# Substitutions in a nanobody designed against a methionine–tRNA ligase

The target is methionine–tRNA ligase from a Nitrososphaeria archaeon, possibly a single domain of it.

Target sequence: MRVGRVVKAERVPGTDRLIRLEVDFKDFKKQAITGLGHLYGPEHFLDKEYVFVVNLKPRKMRGLLSDCMILAAVASDEKIVPIAPESPIDVGSPVS

Starting nanobody (numbered sequentially, not by an antibody scheme): EVQLVESGGGLVQAGGSLRLSCVASGITFILFPQAWYRQPPGNERDWVATIVVERTTYADSVKGRFTVSRDNAKNTLYLQMNSLEPEDTATYYCWDEYNDIWGQGTLVTVSS

Backbone model:
Amino acid sequence: MRVGRVVKAERVPGTDRLIRLEVDFKDFKKQAITGLGHLYGPEHFLDKEYVFVVNLKPRKMRGLLSDCMILAAVASDEKIVPIAPESPIDVGSPVS
Amino acid sequence: EVQLVESGGGLVQAGGSLRLSCVASGITFILFPQAWYRQPPGNERDWVATIVVERTTYADSVKGRFTVSRDNAKNTLYLQMNSLEPEDTATYYCWDEYNDIWGQGTLVTVSS
């Protein structure tokens, strides 16, 4: 898992739940397709740091590649909170 | 790689109950669908039930009789099957949408 900064965010066309995130990890960039669009607009994520799972087999969703995933705390389908560093930290920092 | 292993199938009399389990080895994401399908002998694989987070949906043929659930701590998907009918005889498969993988299946046979 690593800290990533969201550099682009947009709703996946034709879906209510899917948001595409382009994520900077310093040495590489990856893309996530996440199911948070019913709770958050794409602008919510932009220019913020979050914790991502980065060791994923690349997968195609709605014609879009997904090779990382944002971590979130899930209480219910109506209460989901993305996980972020408590304070700003270097992009790409490992999570232990 | 993620692997799915179903268990709990067997022979049961009509009107009986059975609980199927699907254990995932590796990372799954509960924000994406996980589902049960079944394949009756000589037929196509049919959708049975889906869960996304805590929200569940069912095929009309099983509504009120089957319940899908998940234990996140065990990374395990369940299908509780009640009031079983001979038409429920099939190999039952679990499916994880995010990883696009299937288990090997577990056979359920419902006798009269």

All structures and binding effects described here are computed predictions, and none has been measured.

## Round 1: p.Phe32Thr, p.Glu54Phe, p.Tyr98Phe

Relative to the starting nanobody, the first reference, this combination is predicted to be severely damaging. Originally, Phe32 (CDR1) and Tyr98 (CDR3) both lie against target Met61 and Met69, while Glu54 (CDR2) hydrogen-bonds to the target's Asp77 backbone. The variant cannot be placed reliably, so it is unclear which change matters.

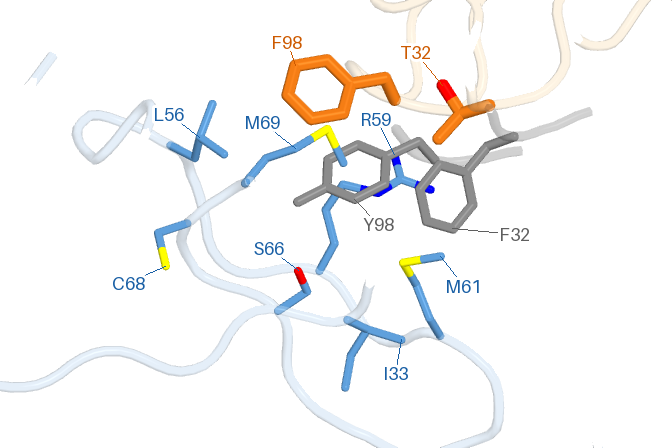
Close-up of p.Tyr98Phe and p.Phe32Thr near Met61, Ser66 and Met69, with old side chains gray, new ones orange and target residues blue. In every panel, a dashed line is a polar contact in that particular model; the text goes by what most predictions agree on, which may be fewer bonds.

## Round 2: p.Phe29Ser, p.Phe32Trp, p.Arg55Phe

A severely damaging effect is predicted, with no dependable binding mode. Serine cannot match Phe29's hydrophobic contact with target Leu56 and Met69, tryptophan may crowd position 32, and Phe55 cannot keep Arg55's salt bridge to target Asp77.

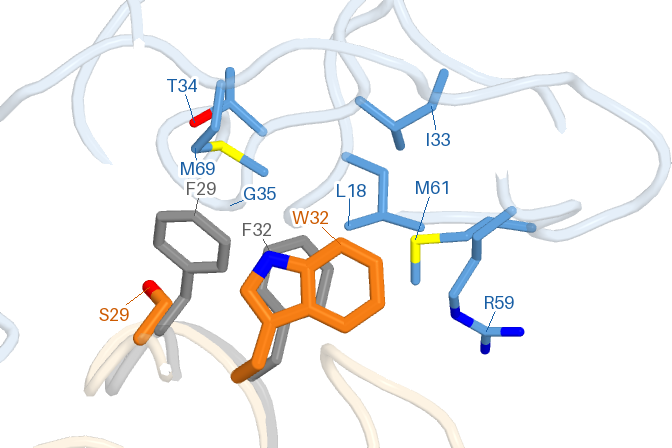
p.Phe32Trp and p.Phe29Ser, overlaid on the reference pose near target Thr34, Met61 and Met69.

## Round 3: p.Phe29Gly, p.Ile30Arg, p.Tyr98Thr

These substitutions are predicted to be highly damaging, and the pose becomes uncertain. They remove both rings beside target Met69 and put a charge where Ile30 meets target Val74, plausibly a poor match for nonpolar surfaces.

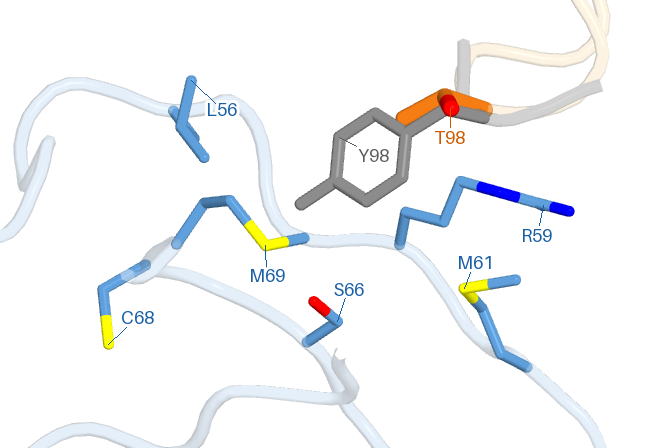
p.Tyr98Thr, overlaid on the reference pose near target Met61, Ser66 and Met69.

## Round 4: p.Phe29Ile, p.Leu31Val, p.Glu97Leu

The prediction for this set is strongly damaging, without a trustworthy complex. The smaller CDR1 side chains remain hydrophobic but may fall short of target Leu56 (from position 29) and Leu36 (from 31). The replaced Glu97 only grazes target Met61.

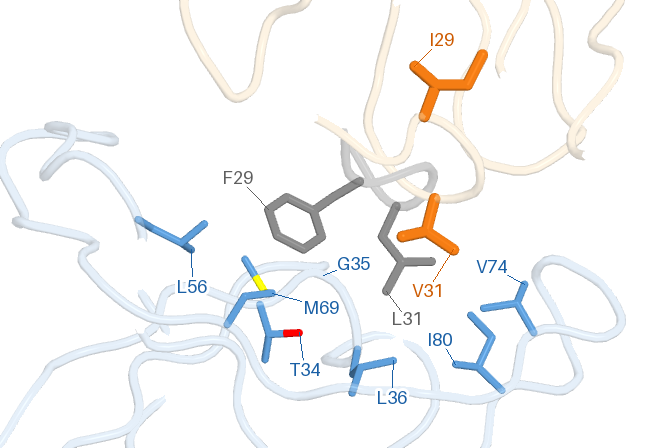
p.Leu31Val and p.Phe29Ile, overlaid on the reference pose near target Leu36, Leu56 and Met69.

## Round 5: p.Pro33Glu, p.Tyr98Phe

This pair is predicted to be damaging. Pro33, in CDR1, has no stable contact to lose, whereas Phe98 lacks the hydroxyl with which Tyr98 can hydrogen-bond to target Ser66. The variant's placement is too doubtful to establish a cause.

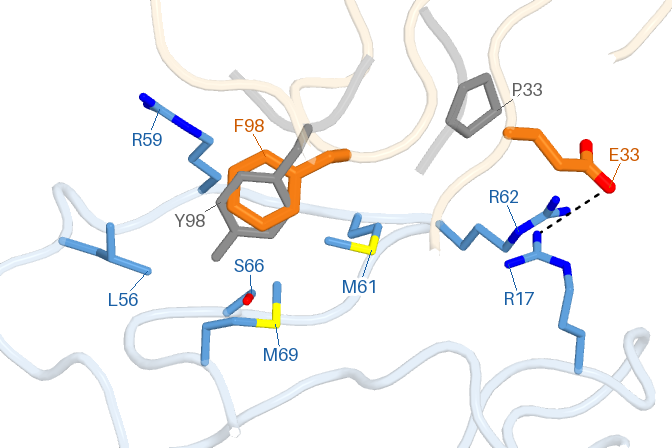
p.Tyr98Phe and p.Pro33Glu near target Arg17, Arg62 and Ser66.

## Round 6: p.Phe29Asp, p.Phe32Thr, p.Pro33Glu

Together these are predicted to be advantageous, and the variant becomes the reference. Glu33 forms a salt bridge with target Arg62, which proline cannot. Asp29 keeps target Met69 but loses Leu56, and Thr32 keeps only target Met61.

Elsewhere, binder Leu31 gains contact with target Ile80 and a backbone hydrogen bond to Arg17, and binder Val52 also reaches Arg17. Tyr98 loses its bond to target Ser66. Added negative charge may suit this arginine-bearing surface, but Thr32 and Glu33 each appeared in a damaging set, so the benefit seems to depend on the combination.

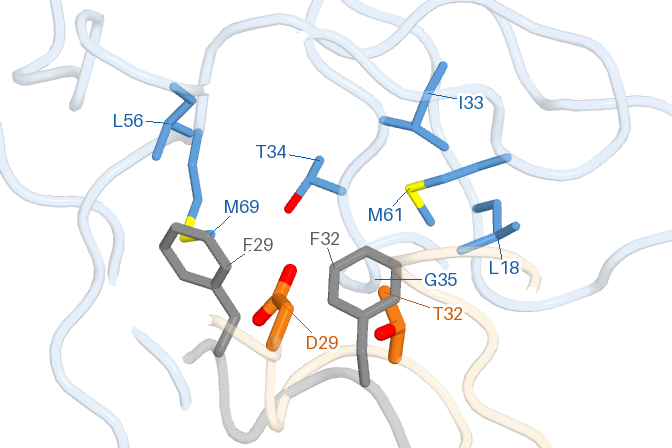
p.Phe32Thr and p.Phe29Asp near target Thr34, Leu56, Met61 and Met69.

## Round 7: p.Val52Gln, p.Glu97Met, p.Tyr98Met

Against the new reference, these are predicted to be severely damaging, leaving the pose unresolved. Glu97 now pairs with target Arg62, and Tyr98 hydrogen-bonds to target Arg59; methionine side chains are poor replacements for either. Gln52 also alters the contact with target Arg17.

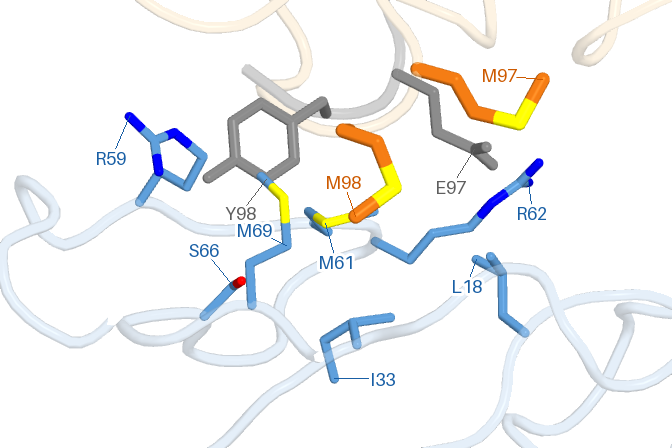
p.Tyr98Met and p.Glu97Met, overlaid on the reference pose near target Arg59, Met61 and Arg62.

## Round 8: p.Val53Trp, p.Glu54Tyr, p.Glu97Tyr

Introducing these aromatics is predicted to be very damaging, and no reliable complex emerges. Tryptophan may be too large where Val53 meets target Asp77. The tyrosines replace glutamates that engage the target's Asp77 backbone and Arg62.

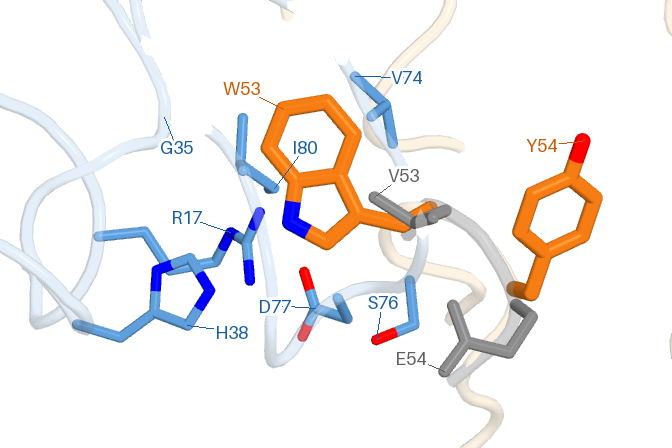
p.Val53Trp and p.Glu54Tyr, overlaid on the reference pose near target Ser76, Asp77 and Ile80.

## Round 9: p.Asp29Ser, p.Thr32Ser, p.Arg55Leu

The computed effect is strongly damaging, with the binder's position uncertain. The serines offer less surface to target Met69 and Met61, and leucine cannot form Arg55's salt bridge with target Asp77. Any of these losses could contribute.

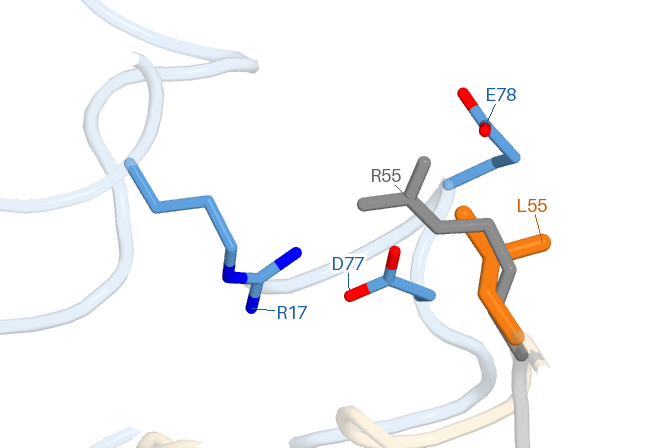
p.Arg55Leu, overlaid on the reference pose near target Arg17, Asp77 and Glu78.

## Round 10: p.Val52Asp, p.Glu97Phe

Combining these is predicted to be highly damaging. Although aspartate might complement target Arg17, which Val52 touches, phenylalanine removes the charge that pairs with target Arg62. No convincing pose shows a compensating interaction.

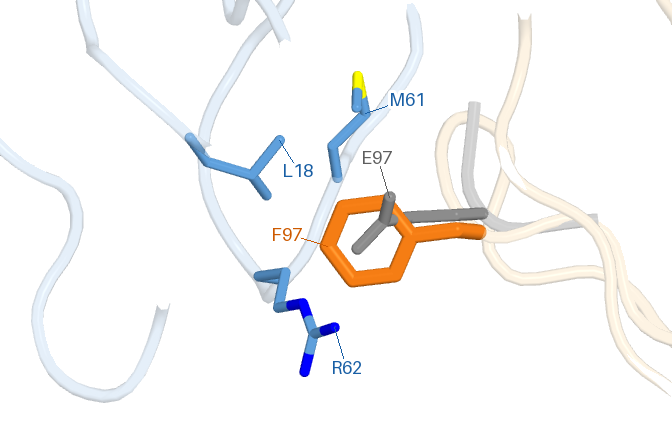
p.Glu97Phe, overlaid on the reference pose near target Leu18, Met61 and Arg62.

## Round 11: p.Ile30Val, p.Glu97Leu, p.Asp100Asn

This set is expected to be severely damaging, and its placement is unreliable. Valine shortens the side chain against target Val74. The other changes remove negative charge from CDR3, where Glu97 pairs with target Arg62 and Asp100 skims Lys60 and Arg62, perhaps weakening electrostatic attraction.

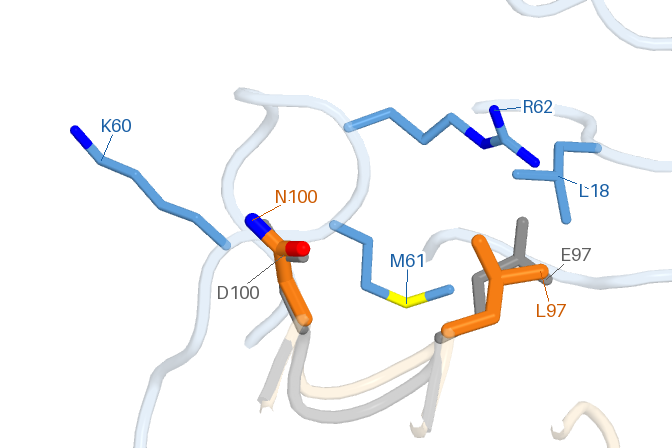
p.Glu97Leu and p.Asp100Asn, overlaid on the reference pose near target Lys60 and Arg62.

## Round 12: p.Leu31Ile, p.Glu97Asp, p.Asp100Glu

These conservative substitutions are predicted to be strongly damaging, with no well-defined pose. Charge is preserved, so geometry may be responsible: Asp97 has less reach toward target Arg62, and isoleucine branches differently where Leu31 meets target Leu36 and Ile80.

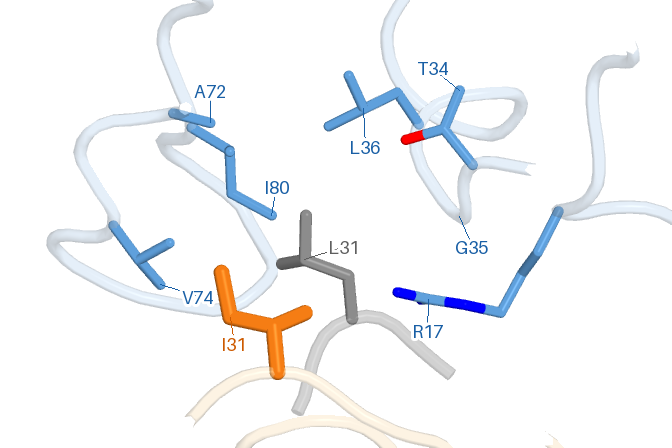
p.Leu31Ile, overlaid on the reference pose near target Leu36, Val74 and Ile80.

## Round 13: p.Asp29Glu, p.Arg55Phe, p.Glu97Asp

A very damaging result is predicted, again without a credible pose. The acid beside target Met69 lengthens, the one facing target Arg62 shortens, and the salt bridge to target Asp77 becomes impossible. Their effects cannot be separated.

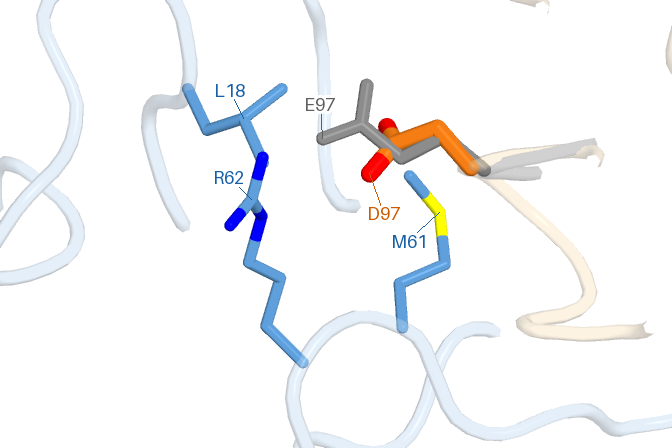
p.Glu97Asp, overlaid on the reference pose near target Met61 and Arg62.

## Round 14: p.Glu54Lys, p.Glu97Tyr

The pair is predicted to be severely damaging, and the complex is poorly defined. Lysine could in principle complement target Asp77, but the existing hydrogen bond from Glu54 is to that residue's backbone. Tyr97 meanwhile forfeits the salt bridge to target Arg62.

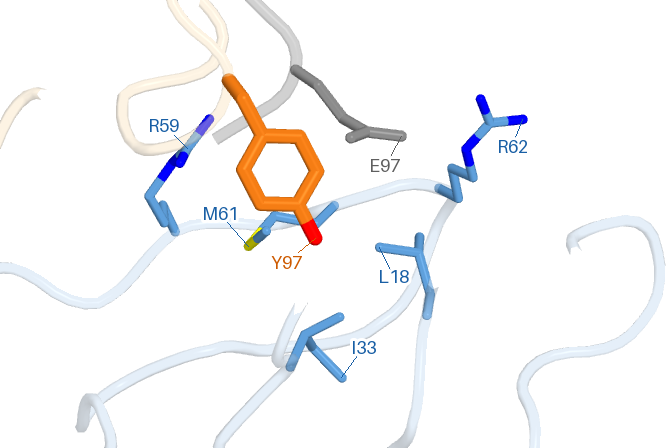
p.Glu97Tyr near target Arg59, Met61 and Arg62.

## Round 15: p.Leu31Phe, p.Val53Gly

Together these are modelled as highly damaging, with an uncertain binding mode. A ring may not fit Leu31's place against target Leu36 and Ile80, while glycine removes the side chain touching target Asp77 and may loosen CDR2.

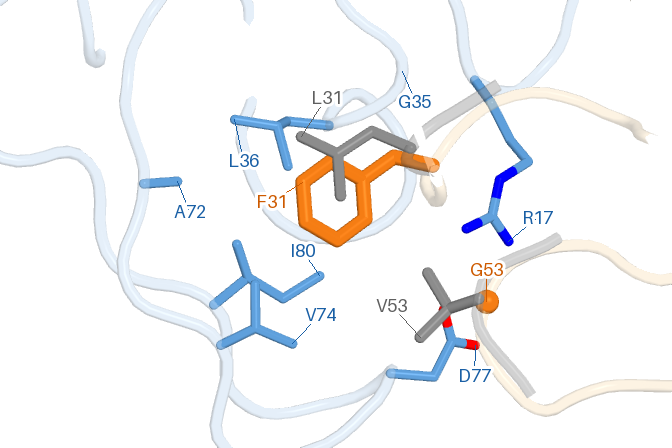
p.Leu31Phe and p.Val53Gly near target Leu36, Asp77 and Ile80.

## Round 16: p.Glu54Phe, p.Tyr98Phe

These substitutions are predicted to be advantageous and are carried into the reference. Phe54 retains target Ser76 and Asp77, now hydrogen-bonding to Asp77 through its own backbone, and also reaches Val74. Phe98 trades target Met61 for Leu56, keeps Arg59 and Met69, and bonds to Arg59 through its backbone.

Binder Ile27 gains contact with target Leu56 and Met69, and Glu33 with Arg17. Greater hydrophobic burial appears to outweigh the loss of Arg55's salt bridge and of the links from Leu31 and Val52 to target Arg17. This design differs from the round 1 variant only by Asp29 and Glu33, so those residues together reverse the predicted outcome.

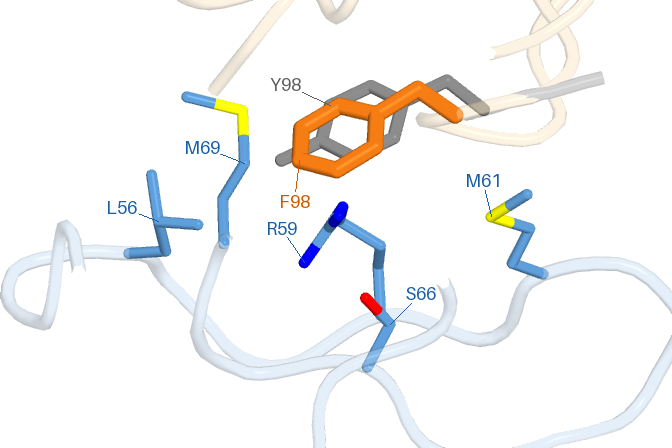
p.Tyr98Phe near target Leu56, Arg59, Met61 and Met69.

## Round 17: p.Val53Leu, p.Phe54Thr, p.Phe98Tyr

The predicted effect is severely damaging. Leu53 keeps valine's contacts with target Asp77 and Ile80. Thr54 adds a hydrogen bond to target Asp77 but loses Val74 and Ser76, and Tyr98 returns to target Met61, leaving Leu56. Binder Ile27 also loses Leu56. The added polar bonding apparently cannot replace the hydrophobic contacts.

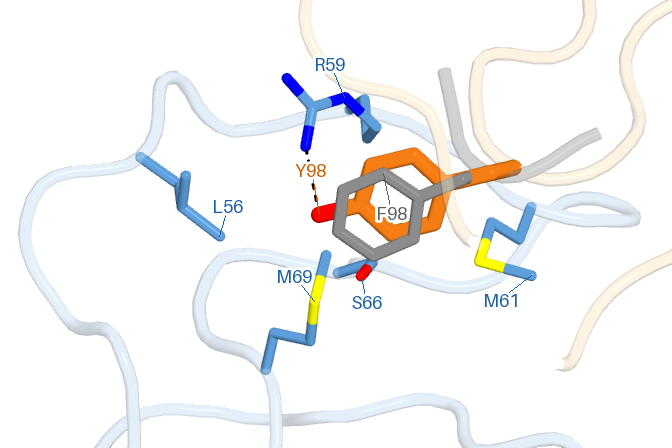
p.Phe98Tyr near target Leu56, Arg59, Met61 and Met69.

## Round 18: p.Phe98Gln, p.Asn99Gln

This pair is predicted to be strongly damaging. Gln98 hydrogen-bonds to target Ser66 but gives up the ring's contacts with Leu56, Arg59 and Met69. Gln99 makes a backbone bond to target Arg59, which Asn99 only brushes. Binder Ile27 loses target Leu56, and Glu33 loses Arg17 and its Arg62 salt bridge, suggesting that the CDR3 ring helps hold CDR1 in place.

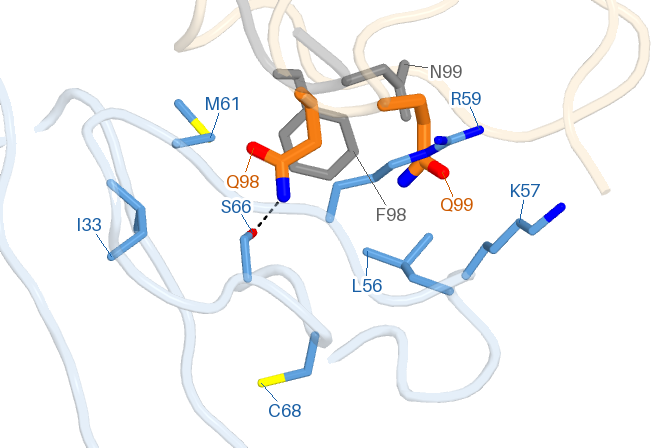
p.Phe98Gln and p.Asn99Gln near target Leu56, Arg59 and Ser66.

## Final design and target preferences

The best design is that of round 16, carrying p.Phe29Asp, p.Phe32Thr, p.Pro33Glu, p.Glu54Phe and p.Tyr98Phe. It is predicted to bind far better than the starting nanobody, with a confidently modelled interface.

Final sequence: EVQLVESGGGLVQAGGSLRLSCVASGITDILTEQAWYRQPPGNERDWVATIVVFRTTYADSVKGRFTVSRDNAKNTLYLQMNSLEPEDTATYYCWDEFNDIWGQGTLVTVSS

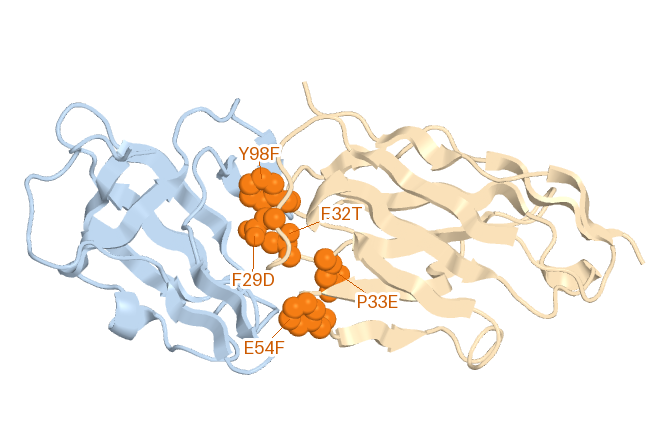
The final complex, with the target pale blue, the binder pale orange and side chains differing from the start as orange spheres.

The predictions favor hydrophobic cover of two target patches. Binder Phe98 and Ile27 cover Leu56 and Met69, while Ile30, Leu31, Val53 and Phe54 cover the surface formed by Leu36, Val74 and Ile80. They also favor glutamates at binder positions 33 and 97, both paired with target Arg17 and Arg62. Compact Asp29 and Thr32 sit against the target methionines, and the backbone at positions 54, 55 and 98 supplies hydrogen bonds to target Asp77 and Arg59.

The predictions disfavor trading the final phenylalanines for polar side chains, neutralizing or shortening Glu97, and reshaping the aliphatic residues at 30, 31 and 53. Every round changes several residues at once, so these preferences are inferences from combinations and may not hold in another background.